# Shaping a minibinder against ribosomal protein S20

Our starting design is a 76-residue minibinder, set against 30S ribosomal protein S20 from Heliorestis, or possibly one domain of it.

Target: MIKKRIAKKREKAAFLEGEAKEQFIADAKAARRIKRAINRATRRQQHKAEQSRYRVMINNAKMFVTNVANEEEALKKASTHRTFKEQVRMAKSAGREPNISVQILEK

Starting design: LTIVLSPTPDGGIAVEEIDLEPDDDLEDALDTLAETIAEIEDFIAEQGPAASPYTFRALRRLRREYRRVRRRAAAQ

Modelled complex:
Amino acid sequence: MIKKRIAKKREKAAFLEGEAKEQFIADAKAARRIKRAINRATRRQQHKAEQSRYRVMINNAKMFVTNVANEEEALKKASTHRTFKEQVRMAKSAGREPNISVQILEK
Amino acid sequence: LTIVLSPTPDGGIAVEEIDLEPDDDLEDALDTLAETIAEIEDFIAEQGPAASPYTFRALRRLRREYRRVRRRAAAQ
């Protein structure tokens, strides 16, 4: 069955005739679209506020720049790349551990 | 999105890779590109006349990719 808010809007529309009814319904649909757009923008702004730019450097040779929430995510993302994996292999083939650093970059 | 950078012998910056995964958030990708472009623009300004041609090349590549991702985001 229709929710109380939806039923109230339909009752009001049924009271209105012809063009006024169609205008009322169209205005309600437009309002819902605007509200959804505002909610999306708010979530994006909050997500953006929680992101930071990180630089992952390996063996003083390659730098990986990404915009993520924390150092662990930055390292994980960089480690998926072929270039990063190549640097790990190069260091280990030379009998060394790879030299990895993660730095947050200020805005 | 992940941007892979390397130093050049003349003290500049080169872009080795701009990796956009199919499931990456395009708005996050645009943010990362825009912020990296701004950083490179600042780096060029700091170097002045001594700025490396490689760094200008990197900037051009980043700007091209930014436009590509922006068009893709607009098509969704």

The binder's first strand pairs with the target strand carrying Met63 and Val65. Its second strand reaches target Lys62 and His81, while acidic side chains on its first helix face target Arg44, His47, Lys48, Arg53 and Arg55.

Every structure and every statement about binding here comes from computation, not measurement. We compare each mutant with the baseline, the best design so far.

## 1. L1K+T32V

Binder Leu1, in a loop, makes a backbone hydrogen bond to target Thr66, and Thr32, on the first helix, grazes target Val65 and Asn67. Changing them to lysine and valine makes the design bind worse in the prediction. No reliable pose emerges. Added positive charge may suit this basic target poorly, but we cannot separate the mutations.

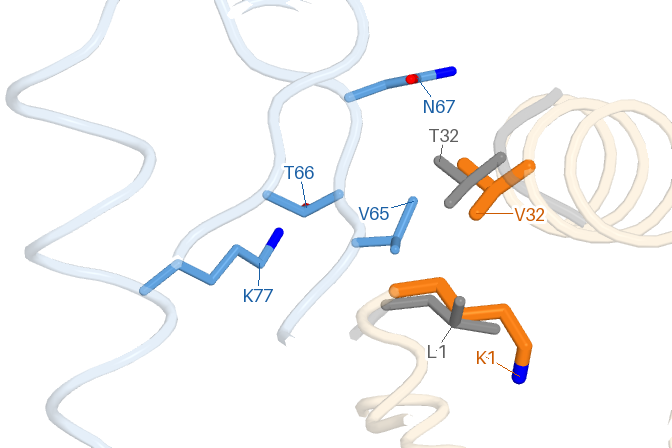
L1K+T32V near target Val65, Thr66, Asn67 and Lys77, with old side chains gray, new ones orange and target residues blue. In every panel, a dashed line is a polar contact in that particular model; the text follows the consensus of the predictions, so the two can differ.

## 2. D19N

On the binder's second strand, Asp19 packs against target His81 and hydrogen-bonds to it. Asparagine here weakens the predicted affinity, and the pose becomes uncertain. The amide keeps the shape but drops the charge, so it may be a poorer partner for histidine.

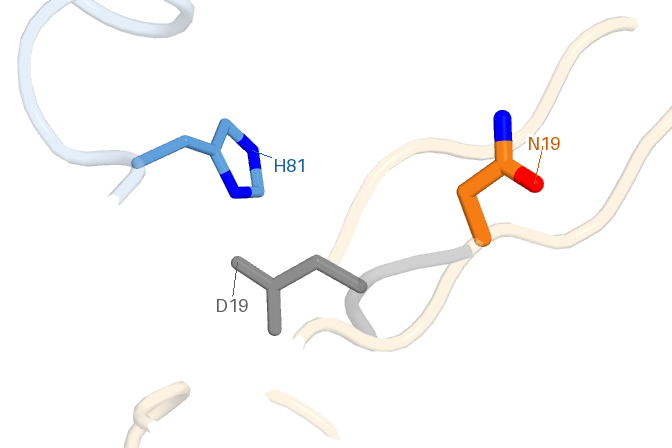
D19N beside target His81.

## 3. L1R+E39L

We pair arginine at binder Leu1, whose backbone bonds to target Thr66, with leucine at Glu39, a helix residue forming salt bridges with target Arg53 and Arg55. This mutant is predicted to bind far less strongly than the baseline. Its placement is unresolved. Leucine cannot form those bridges and the new arginine may be repelled, so either could contribute.

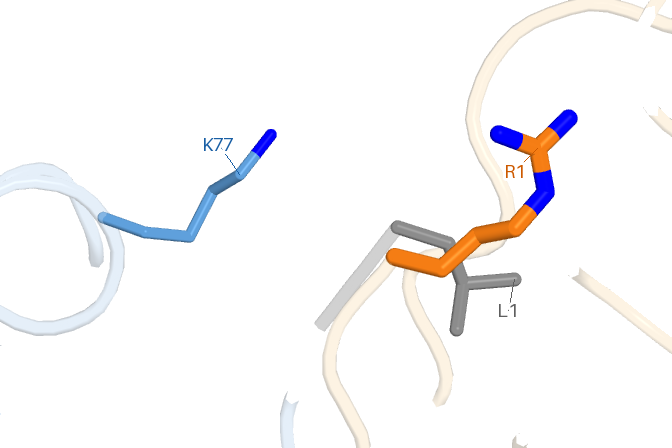
L1R with target Lys77.

## 4. I3W

Binder Ile3 pairs backbone to backbone with target Val65. Tryptophan here makes the modelled binding worse. We get no dependable pose, but the bulky ring may disturb the strand pairing.

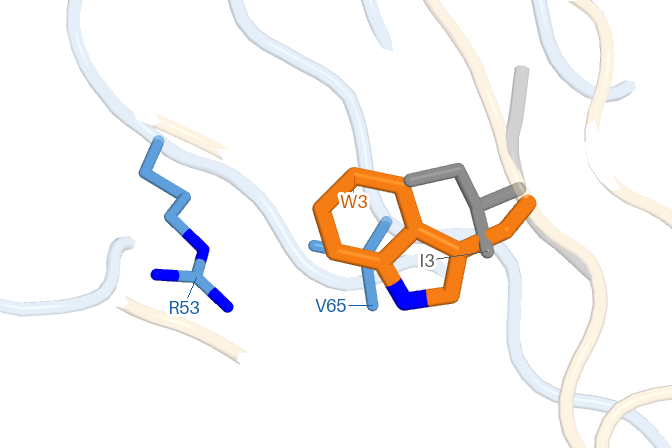
I3W with target Arg53 and Val65.

## 5. E21Q

Glu21 sits in a binder loop, without lasting contact with the target. Changing it to glutamine greatly improves the predicted affinity, and this mutant becomes the baseline. Gln21 makes no steady contact either, though binder Asp28 gains a salt bridge with target Arg44. The effect may be indirect, perhaps through how the loop positions the helix.

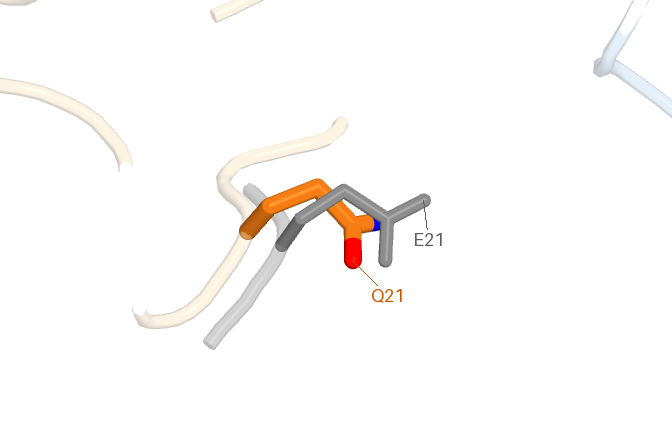
E21Q, with no target residue close enough to be drawn.

## 6. E16Q+E39A

Binder Glu16, on the second strand, forms a salt bridge with target Lys62, and Glu39 now forms one with target Arg53. With glutamine and alanine in their places, the mutant is expected to bind far less strongly than the baseline. The model finds no convincing pose. Losing both charge pairings is a plausible cause, though their shares are unknown.

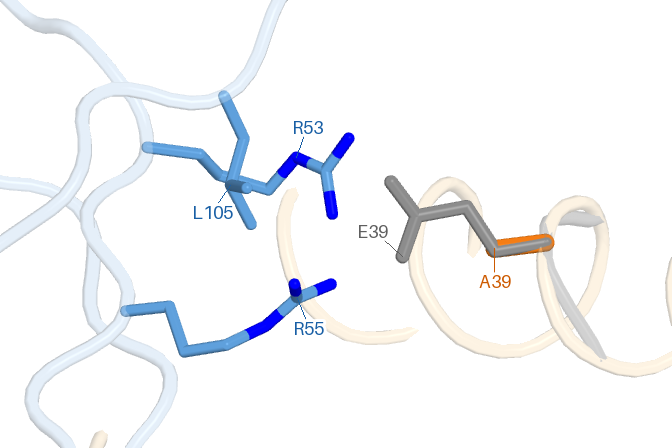
E39A with target Arg53, Arg55 and Leu105, the mutant laid onto the earlier design's pose.

## 7. E27Q

Binder Glu27, on the first helix, lies against target Arg44 and shares a backbone hydrogen bond with it. Glutamine makes the predicted binding much worse. Gln27 has no persistent target contact, suggesting that the negative charge helps hold this part of the helix beside the arginine.

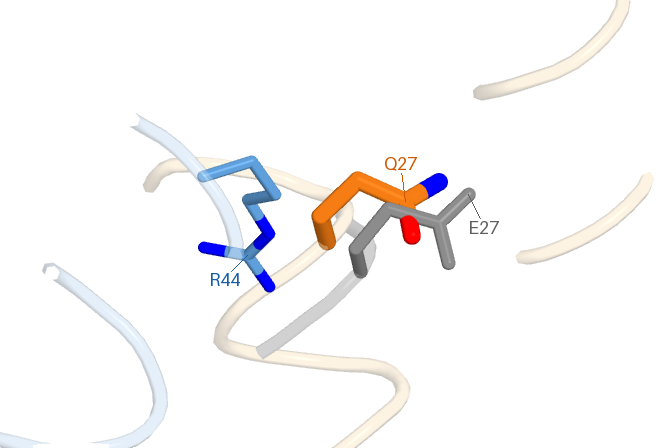
E27Q beside target Arg44.

## 8. D19W+D42A

Binder Asp19, which touches and hydrogen-bonds to target His81, becomes tryptophan. Asp42, a helix residue with no steady target contact, becomes alanine. Together they improve the computed affinity, and we carry both forward.

Trp19 packs against target Thr80 and His81, while Ala42 stays clear. Target His81 gains contact with binder Val4 and a hydrogen bond from Glu17, but loses Thr2. Binder Asp24 gains a salt bridge with target Lys77. A broad ring may compensate for the lost charge as asparagine could not, although D42A may also contribute.

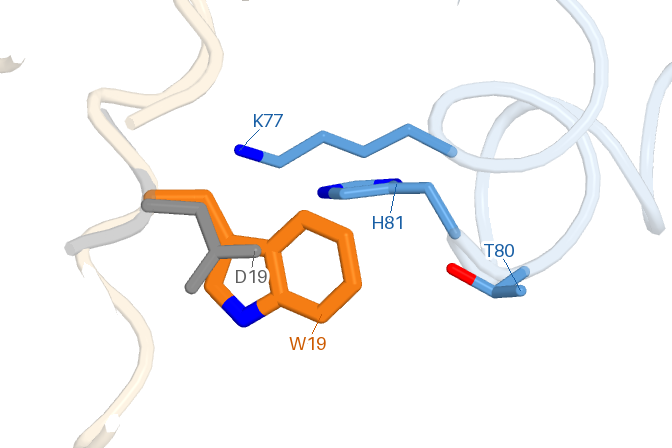
D19W with target Lys77, Thr80 and His81.

## 9. E35Q

Binder Glu35, on the first helix, packs against target Arg53 and Lys107 and forms salt bridges with both. The glutamine mutant is predicted to bind about as strongly as the baseline, which stays. Gln35 still rests on Arg53 and hydrogen-bonds to it, while binder Thr32 loses a hydrogen bond to target Asn67. The charge at 35 appears dispensable.

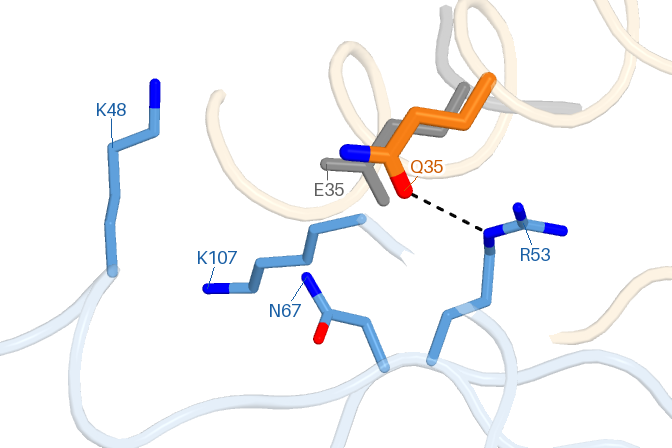
E35Q among target Lys48, Arg53, Asn67 and Lys107.

## 10. Q21N

Gln21, in the binder loop, now just brushes target Lys77. Shortening it to asparagine makes the modelled binding much worse. Asn21 has no steady contact, but losing so faint a touch hardly explains the drop. Both amides are neutral, so removing charge cannot be all that matters here.

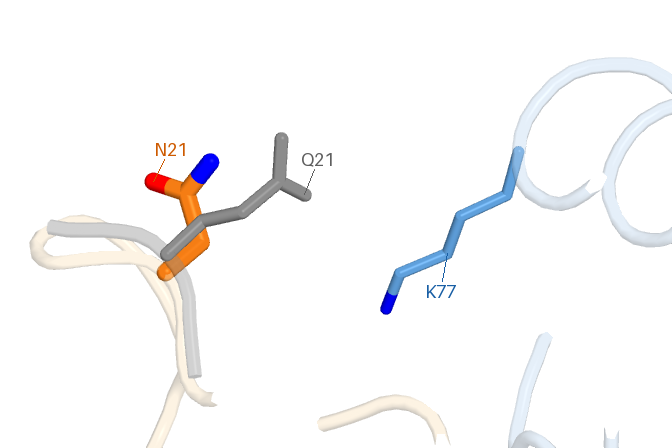
Q21N near target Lys77.

## 11. E16L+D31T

Binder Glu16 packs and pairs its charge with target Lys62, and Asp31, on the helix, forms a salt bridge with target Arg44. Substituting leucine and threonine sharply weakens the predicted affinity. No trustworthy pose remains. Again we have removed two acids facing basic residues, a likely cause that we cannot pin on either one.

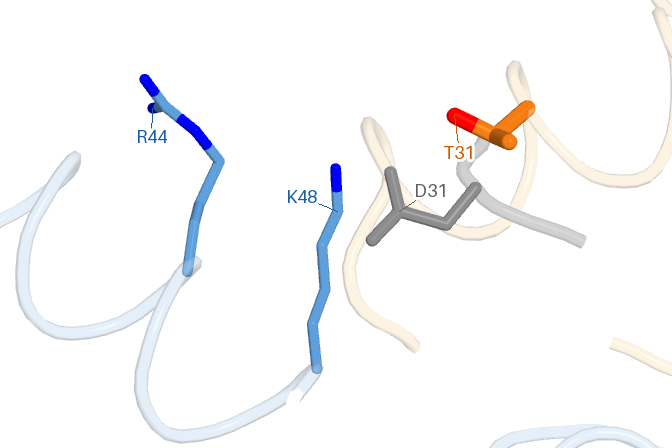
D31T with target Arg44 and Lys48.

## 12. D31E

Now binder Asp31, bridged to target Arg44, is lengthened to glutamate. This mutant is expected to bind less strongly than the baseline. Glu31 pairs with target Lys107 instead, and binder Thr32 loses its hydrogen bond to target Asn67. The charge is unchanged, so reach seems to matter too.

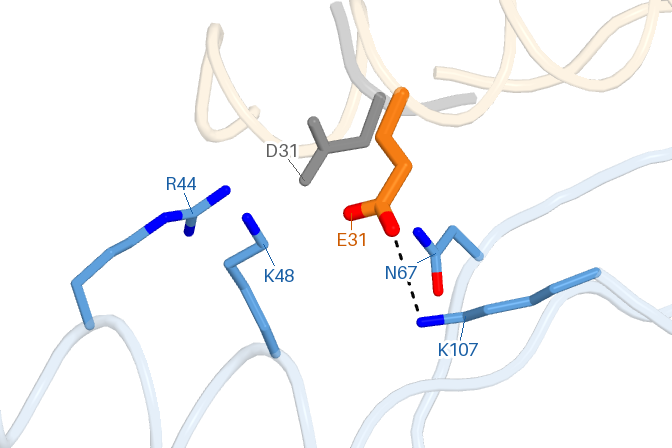
D31E among target Arg44, Lys48, Asn67 and Lys107.

## 13. I3V+E35S

Binder Ile3, backbone-paired with target Val65, becomes valine, and Glu35, bridged to target Arg53 and Lys107, becomes serine. The pair leaves predicted binding about the same, so we keep the baseline. Val3 preserves the strand pairing, as suits a beta-branched residue. Ser35 touches Arg53 without a salt bridge, and binder Glu16 gains a hydrogen bond to target Thr83. Both mutations seem tolerated, though opposing effects could cancel.

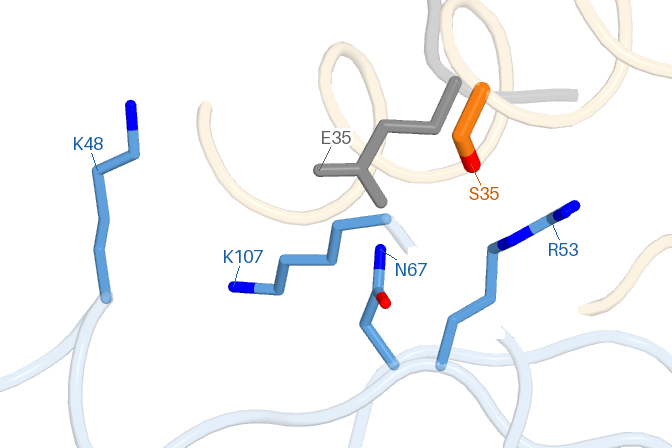
E35S among target Lys48, Arg53, Asn67 and Lys107.

## 14. D24E+E27M

Binder Asp24, in a loop, forms a salt bridge with target Lys77, while Glu27 has packing and a backbone hydrogen bond with target Arg44. Changing them to glutamate and methionine weakens the computed affinity. Each new side chain only skims its former partner. Extra length at 24 or lost charge at 27 could be responsible, the latter echoing E27Q.

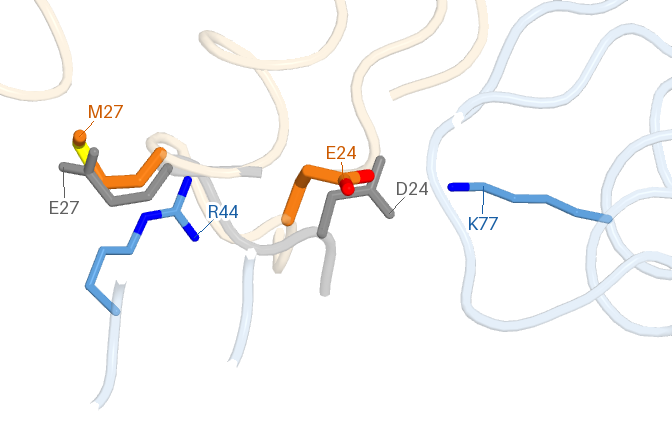
D24E+E27M with target Arg44 and Lys77.

## 15. E39M

Binder Glu39, bridging target Arg53 and Arg55, becomes methionine. The mutant is predicted to bind far less strongly than the baseline, and its pose is uncertain. This single mutation isolates the position. Methionine offers length without charge, so the arginines probably need a carboxylate, consistent with the leucine and alanine mutants.

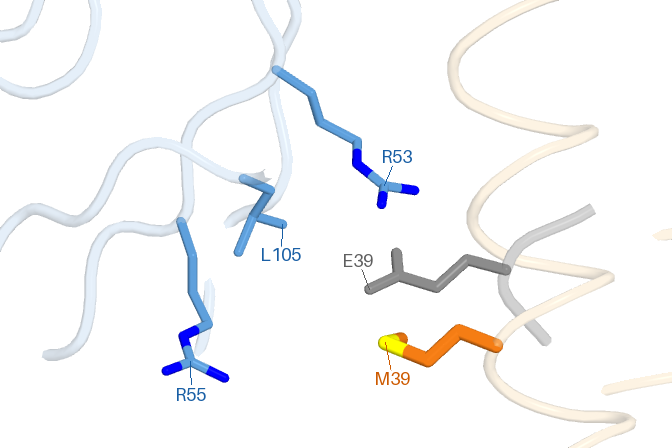
E39M with target Arg53, Arg55 and Leu105.

## 16. E35G

Binder Glu35, packed and charge-paired with target Arg53 and Lys107, becomes glycine. This makes the design bind better in the prediction, and it becomes the baseline.

Gly35 hardly reaches Arg53, but binder Glu39 now packs against that arginine, and Thr2 against target Thr66. Binder Leu1 and Thr32 lose their hydrogen bonds to target Thr66 and Asn67, and Asp31 loses its bridge to target Arg44. Removing the side chain may let Arg53 settle against Glu39. Serine brought no such gain alongside I3V, so this explanation is tentative.

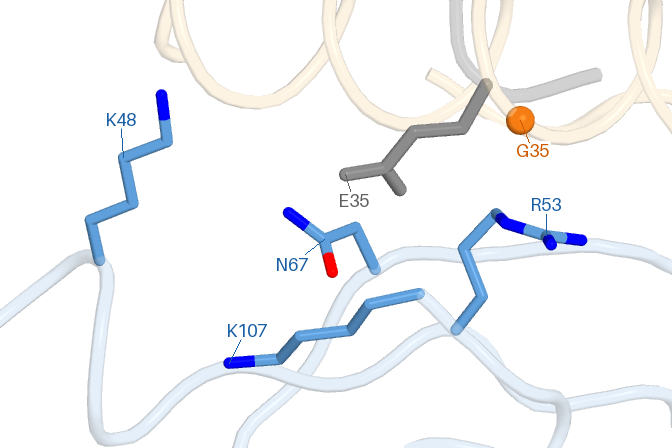
E35G among target Lys48, Arg53, Asn67 and Lys107.

## The resulting design and what the target wants

The best design carries D19W+E21Q+E35G+D42A. It is predicted to bind far better than the start, with a confidently modelled interface.

Final design: LTIVLSPTPDGGIAVEEIWLQPDDDLEDALDTLAGTIAEIEAFIAEQGPAASPYTFRALRRLRREYRRVRRRAAAQ

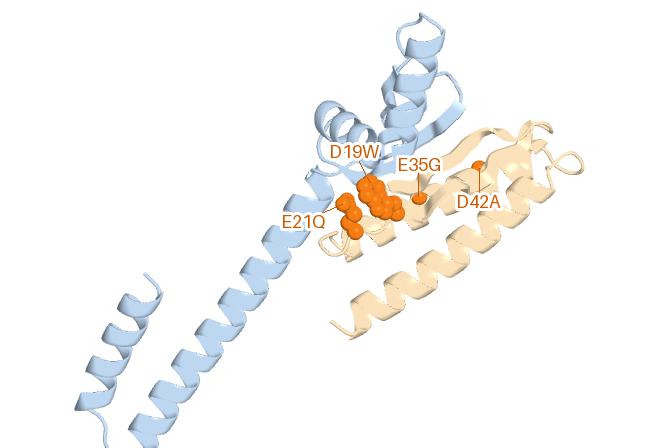
The final complex, with the target pale blue, the binder pale orange and side chains that differ from the start as orange spheres.

The predictions favor a paired strand supported by well-placed acids. Binder Ile3 and Leu5 bond to the backbone of target Val65 and Met63, with Thr2 and Val4 against target Phe64. Position 3 suits isoleucine and apparently valine, but not tryptophan.

The clearest cases for an acid are binder Glu39, facing target Arg53 and Arg55, and Glu27, against target Arg44. At binder position 31, which ends up paired with target Lys48, aspartate is favored over glutamate. Binder Glu16, opposite target Lys62, also looks worth keeping, though it was only changed in pairs. Binder Asp25 and Asp28 add salt bridges to target Arg44, and Glu17 to target Arg82, but these positions are untested.

Elsewhere on the binder, the predictions favor tryptophan at 19 against target His81, tested only together with alanine at 42, along with glutamine at 21 and glycine at 35. They argue against neutralizing Glu27 or Glu39, against asparagine at 19 or 21 and, less certainly, against a basic residue at position 1.